# Side-chain changes in a minibinder against a Vibrio lipoprotein

The target was a lipoprotein from Vibrio, with the sequence: MKKIATIAVLALTTLFAATTQAAKPEDMSNSALLECANASNARAAVPEHRAMFRHYLMAERGYTFSQLSSAETEFKAQGMDETKMEQFYKTECKEAGEYLYNIGY

The starting minibinder had the sequence: MEEVIKRIKRIRRLFKKAKTEEELKEVARLAIAALVLNDKVDDPNDKEVAPEIHAIATQIHKRILEVIRNQ

The two are predicted to dock like this:
């Protein structure tokens, strides 16, 4: 049943663990971090956030410059307009970037 | 290229002198600013220095954690 299946998915406590709500980079998936690195190209984004997400991915997740460049190319191919990119950055990425900045990452 | 290299030398000098958590965080921010600058330069040789800047930033962050742990 659609309603029961939806409730069962929402009941998966690991998907809604409060520890991931704080937008800490250590709790973010590689995919989420890559999206944030690329969304930090938004005109309203803090310029250091792109550099910090890329640095974190290389330092903590083992990414190379080549892998980051490929991910950026794929992200740009999606054609996300500036307004959507800014909204995504503000809602999903800005706090994580500020966290990295505040801990001296 | 010369501007980024000059910033790296300054960051290394400041890193050697920095002792407090606040001083180390300031040096870390200078390293991130150098990465931002390096990303804007349209010179293929400038991309070669990004790994060095990342390595310094990692060392600085490890030092910050050590200082916090010893307080």

All structures and outcomes described here were computed rather than measured, and rest on an assessment of the interface in predicted complexes.

## Round 1: D39W and H61N

Changing the binder by D39W and H61N made predicted binding far weaker. In the starting design, D39 formed a salt bridge with target R50, while H61 hydrogen-bonded to the backbone of target G104 and lay against Y105. The variant could not be placed reliably on the target. Tryptophan lacks the negative charge and asparagine has less reach than histidine, so either change could have been responsible. The starting design remained the parent.

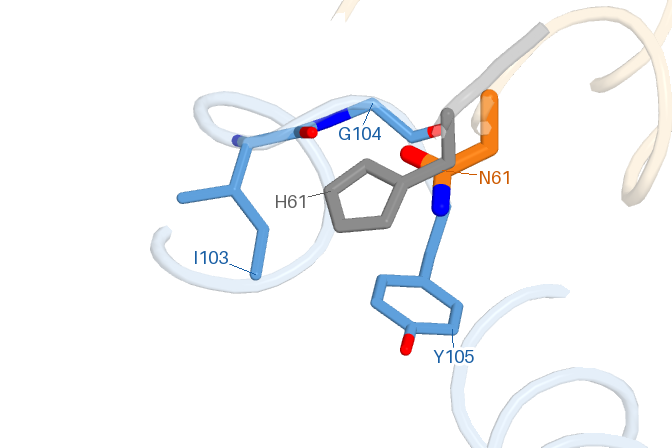
H61N is shown with the old side chain in gray, the new one in orange, and target I103, G104 and Y105 in blue. Only one of the repeated predictions is pictured each time, with dashes for its possible hydrogen bonds; some don't hold up in repeat predictions, and the text doesn't count them.

## Round 2: K25S and D39W

With K25S and D39W, the modelled interface deteriorated sharply, and no dependable binding arrangement emerged. Binder K25 had reached along target I103 and G104 and donated a hydrogen bond to the backbone of N102, a span probably too long for serine. The salt bridge to target R50 was also forfeited again, although D39W was never tested alone and its share of the loss is unknown.

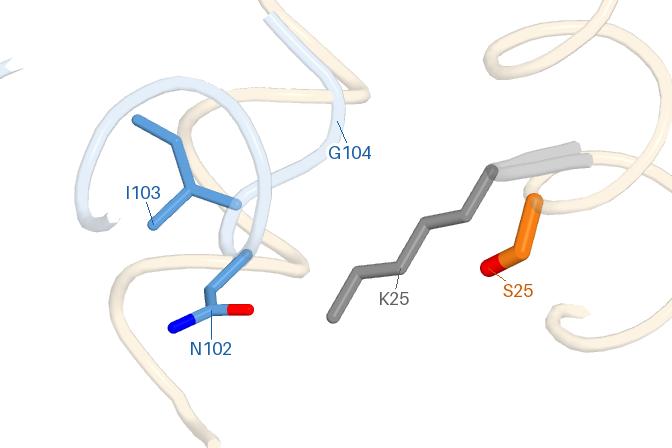
K25S is laid onto the parent's pose beside target N102, I103 and G104.

## Round 3: A50R

The single change A50R weakened predicted binding and was not kept. In the parent, this alanine on the binder's third helix rested its methyl group against target F65. A long, charged arginine may have been hard to accommodate at that small nonpolar contact, but the variant's position was too uncertain to confirm this.

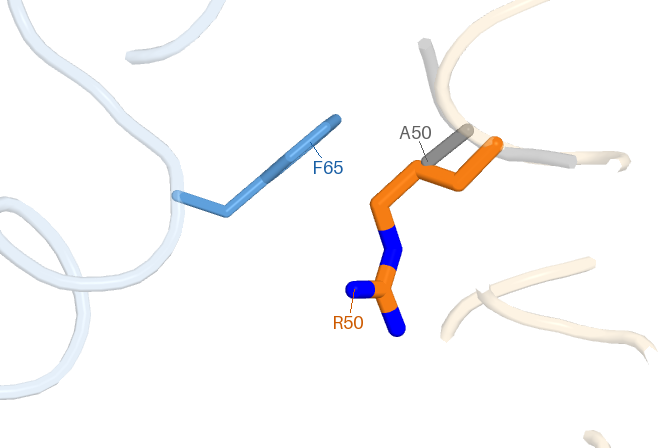
The binder change A50R is shown next to target F65.

## Round 4: A28M

A28M also gave weaker predicted binding, leaving the parent unchanged. A28, on the binder's second helix, sat against G104 in a target loop. Because glycine has no side chain, an alanine opposite it lets the two backbones approach closely. Methionine plausibly obstructed that approach, though the prediction yielded no trustworthy contacts for it.

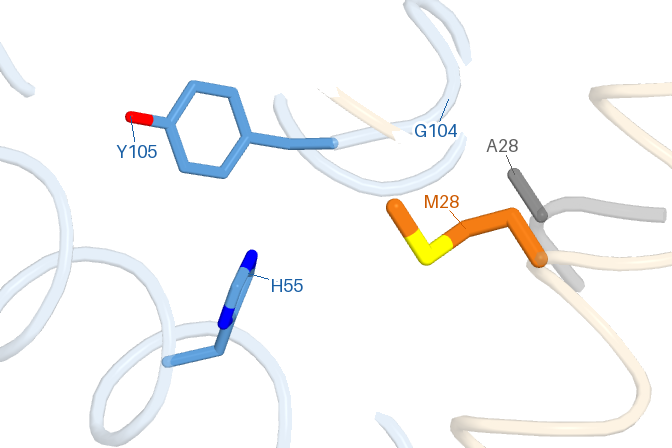
A28M is shown with target H55, G104 and Y105.

## Round 5: H61R

H61R made predicted binding far stronger, and the variant became the parent. The histidine, on the binder's third helix, had hydrogen-bonded to the backbone of target G104. Arginine bonded to the backbone of I103 instead, lay along that residue and kept the contact with Y105. Elsewhere, binder R29 gained a hydrogen bond to the backbone of target N102, while binder I64 lost its packing against G104.

Arginine's length and its hydrogen-bond donors suit exposed carbonyl groups, such as those at the end of a helix. It may therefore have seated the binder better where the target's last helix gives way to a loop.

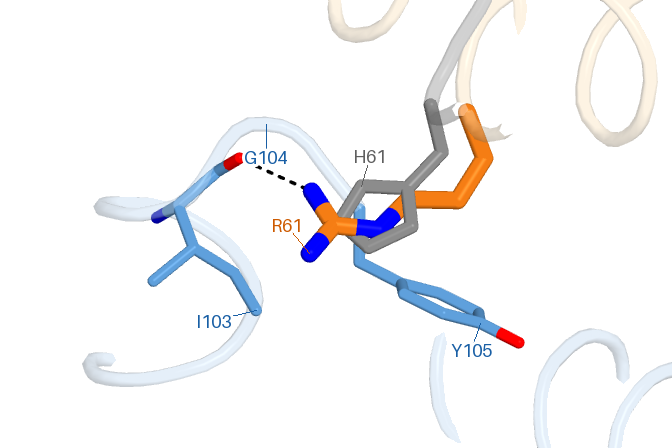
H61R is shown beside target I103, G104 and Y105.

## Round 6: K25Q and A28L

Together, K25Q and A28L caused a large deterioration in the modelled interface and were discarded. Binder K25 had engaged target N102 through G104, and A28 had fitted against G104, but the variant found no well-defined position. Leucine may have crowded the glycine, as suggested for methionine, while glutamine removed a charge and some reach. These effects could not be separated.

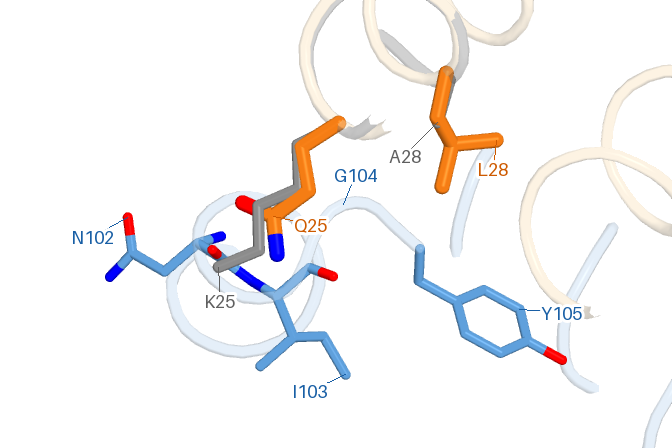
K25Q and A28L are superimposed on the parent's pose near target N102, I103, G104 and Y105.

## Round 7: A50E and I64Y

Predicted binding was much weaker with A50E and I64Y, so the parent stood. Binder A50 had touched target F65, whereas I64 only grazed I103 and G104. A carboxylate is a poor partner for the face of an aromatic ring, and tyrosine may have been too bulky beside the loop. Without a credible model of the complex, both explanations remained conjecture.

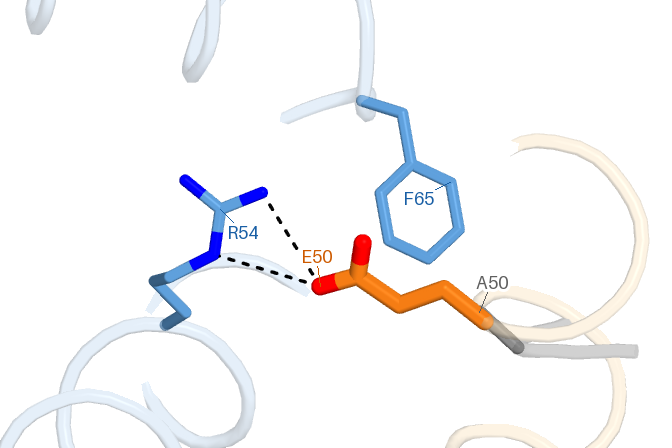
A50E is shown with target R54 and F65.

## Round 8: R29E

The charge reversal R29E left predicted binding far weaker and was dropped. From the binder's second helix, R29 had hydrogen-bonded to the backbone of target Y101 and N102 while leaning on Y101. Glutamate cannot donate hydrogen bonds to backbone carbonyls, which may explain why the variant had no reliable docking position.

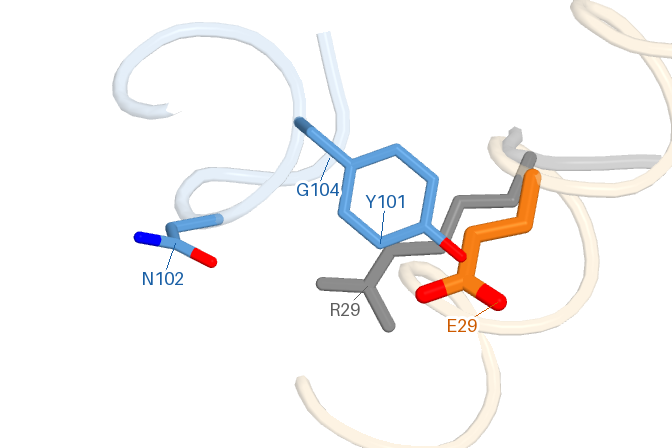
R29E is overlaid on the parent's pose with target Y101, N102 and G104.

## Round 9: T58Y and I64D

When T58Y was combined with I64D, the modelled interface deteriorated severely, and neither was kept. Both binder positions had been peripheral, with T58 brushing target H55 and A59 and I64 skimming I103 and G104. Such faint contacts do not explain the loss, and the variant's own were unresolved. Added bulk or a charge near the target's backbone may have interfered.

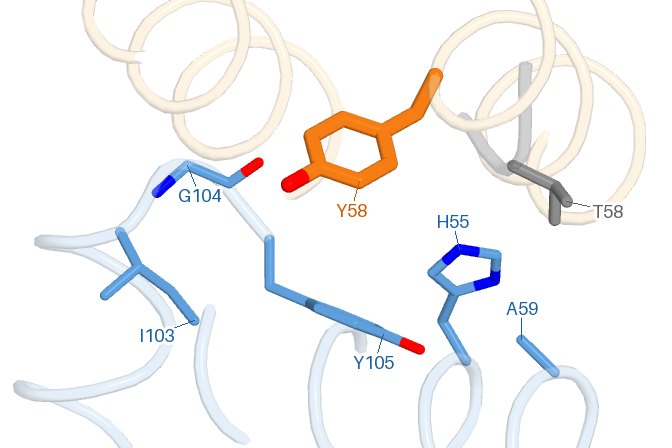
T58Y is laid onto the parent's pose among target H55, A59, I103, G104 and Y105.

## Round 10: D39E and A55K

D39E with A55K left predicted binding essentially unchanged, and the parent was retained. The longer glutamate preserved the salt bridge to target R50 and also reached target R54. Binder position 55 made no lasting contact as either alanine or lysine. Either acid thus appeared acceptable at position 39, although the added ion pair brought no net benefit in this combination.

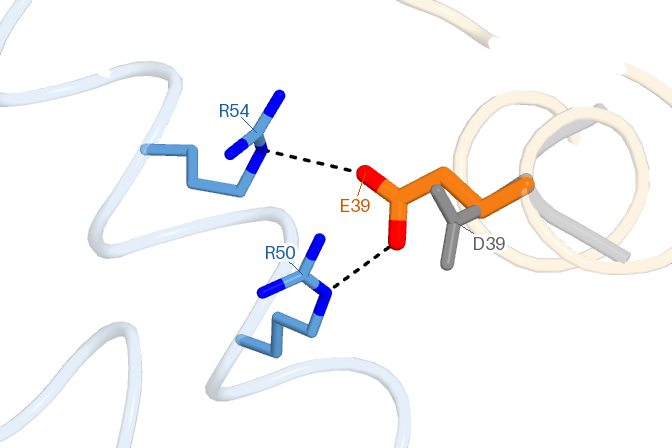
D39E is shown with target R50 and R54.

## Round 11: I32M

The modelled interface improved with I32M, which was carried forward. On the binder's second helix, isoleucine had contacted target E48, M52 and Y105. Methionine kept E48 and M52, gave up Y105 and extended to A51 and H55, while binder L35 regained a contact with target A51. An unbranched, flexible side chain may have followed the surface of this target helix more closely than the branched isoleucine.

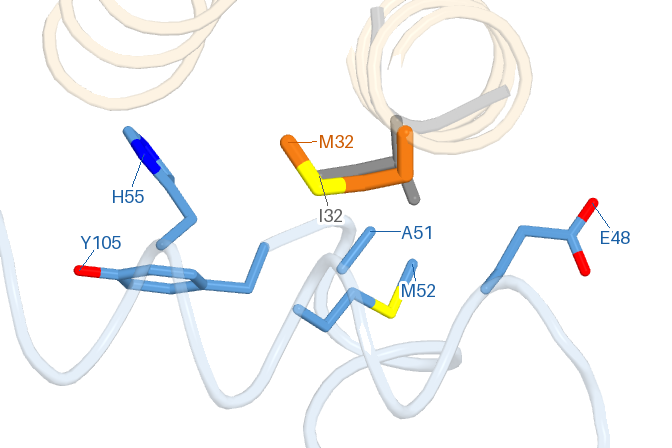
I32M is shown among target E48, A51, M52, H55 and Y105.

## Round 12: D46K and P51L

Introducing D46K and P51L strengthened predicted binding, and both passed into the parent. Binder P51 had touched target F65 in the starting design but no longer did so consistently, whereas leucine settled against the ring. Binder K47 also gained contact with F65 and a hydrogen bond to target S66. Position 46 had no persistent target contact before or after.

Leucine's nonpolar surface suits phenylalanine, and replacing proline may have adjusted the start of the third helix. D46K could have acted indirectly, however, so the gain belonged to the pair.

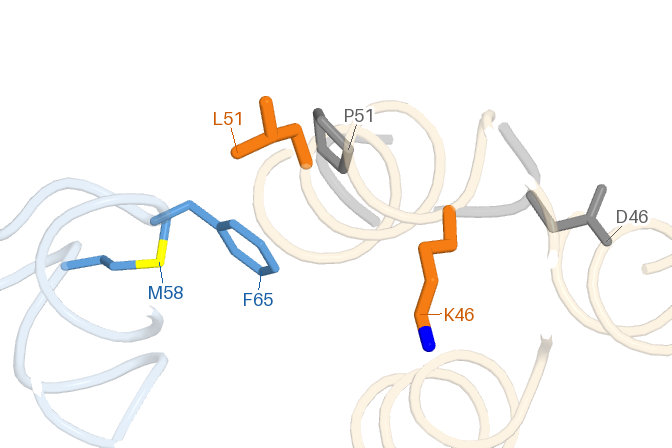
P51L and D46K are shown with target M58 and F65.

## Round 13: R29G

After R29G, predicted binding was far weaker, and the change was rejected. Glycine removed the side chain that had rested on target Y101 and bonded to the Y101 and N102 backbone, and the complex became ill-defined. This suggested that the earlier glutamate result reflected more than an unwelcome negative charge, although glycine can also destabilize a helix.

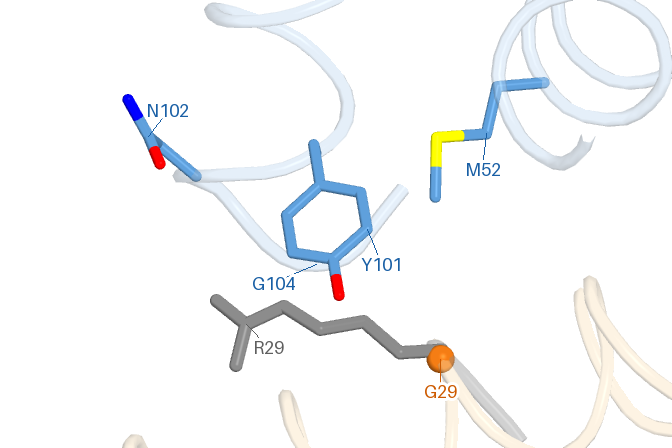
R29G is superimposed on the parent's pose near target M52, Y101, N102 and G104.

## Round 14: R61L and I64Y

The modelled interface deteriorated greatly under R61L and I64Y, and the parent was kept. Leucine could not reproduce the hydrogen bond from binder R61 to the backbone of target I103, and tyrosine added bulk where I64 had made only glancing contact with I103 and G104. No convincing arrangement was predicted. Losing the arginine was a plausible cause, but I64Y had also accompanied a large loss in round 7.

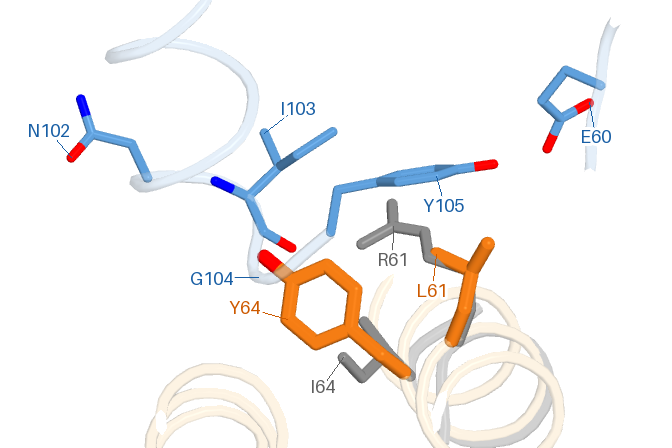
R61L and I64Y are overlaid on the parent's pose with target E60, N102, I103, G104 and Y105.

## Round 15: M32I

The reversion M32I made little difference to predicted binding, and methionine stayed. Isoleucine maintained contact with target E48 and M52 but lost A51 and H55. The contacts do not explain why this cost so little when the forward change had helped. Possibly the changes of round 12 had made the interface less dependent on binder position 32.

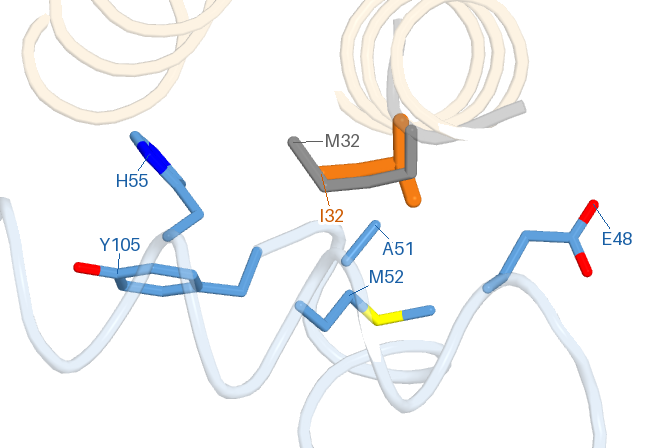
M32I is shown among target E48, A51, M52, H55 and Y105.

## Round 16: H54F

With H54F, predicted binding stayed about level, and the change was not adopted. Binder H54 had hydrogen-bonded to target H55 and nestled against H55 and M58. Phenylalanine lost the bond but spread its contacts to target R54 and F65 as well. Binder K25 regained its backbone hydrogen bond to target N102, and binder M32 reached Y105. Broader packing may have roughly offset the lost polar interaction.

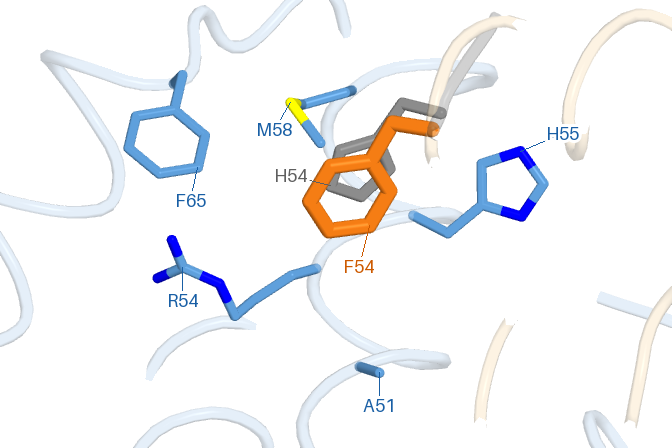
H54F is shown with target A51, R54, H55, M58 and F65.

## Round 17: V36M

V36M produced much weaker predicted binding and was set aside. Valine, on the binder's second helix, had fitted against target P47 and E48, whereas methionine touched only P47. Binder K47 also lost its hydrogen bond to target S66. Gains between binder K25 and the target N102 backbone, and between binder H54 and target F65, did not compensate. The longer side chain may have shifted the binder at a site suited to a compact one.

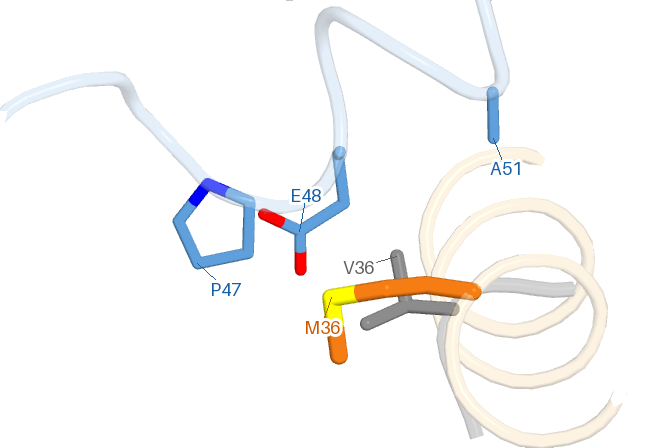
V36M is shown beside target P47, E48 and A51.

## Round 18: R29F

R29F led to a steep deterioration in the modelled interface and was not retained. Phenylalanine could in principle have replaced arginine's packing against target Y101, but not its hydrogen bonds to the Y101 and N102 backbone, and the variant's placement was uncertain. Since glutamate, glycine and phenylalanine all fared alike, the missing hydrogen-bond donors or positive charge offered the simplest explanation.

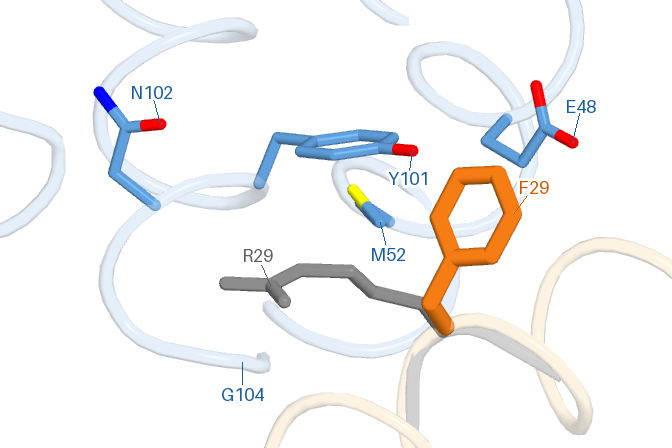
R29F is laid onto the parent's pose near target E48, M52, Y101, N102 and G104.

## The design combining I32M, D46K, P51L and H61R

The best design was the parent established in round 12. It carried I32M, D46K, P51L and H61R, its interface was modelled with confidence, and its predicted binding was far stronger than that of the starting design.

Its sequence was: MEEVIKRIKRIRRLFKKAKTEEELKEVARLAMAALVLNDKVDDPNKKEVALEIHAIATQIRKRILEVIRNQ

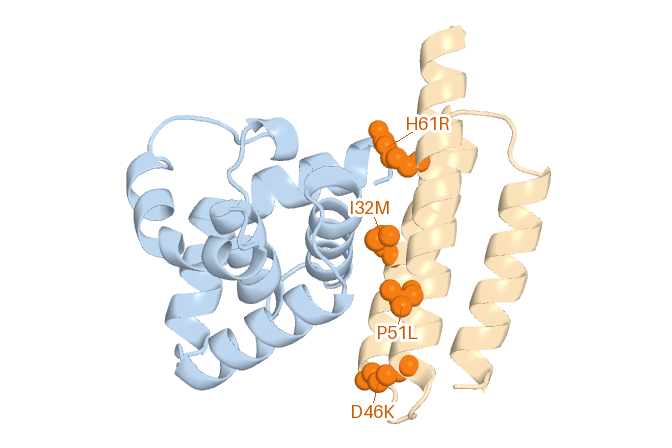
The whole final complex is shown with the target in pale blue, the binder in pale orange and the side chains that differ from the start as orange spheres.

## What the predictions favored

Along target Y101 to Y105, the predictions favored long hydrogen-bond donors able to reach the backbone. Arginine at binder position 61 gave the largest gain, and every replacement of R29 was very costly. K25 lay along the same stretch, though it was never changed alone.

Against the target helix spanning P47 to M58, the preferred binder surface was largely nonpolar, with methionine or isoleucine at 32, a compact valine at 36, and the unvaried L35 and A57. Histidine and phenylalanine served similarly at binder position 54, and either acid at 39 paired with target R50. Target F65 was covered by binder K47, A50 and L51, an arrangement that arose when P51L and D46K entered together.

The predictions argued against enlarging binder A28, A50 or V36 and against removing the arginine at 29. Evidence from paired changes alone also counselled against losing R61 or the acid at 39, and against placing tyrosine at 58 or tyrosine or aspartate at 64.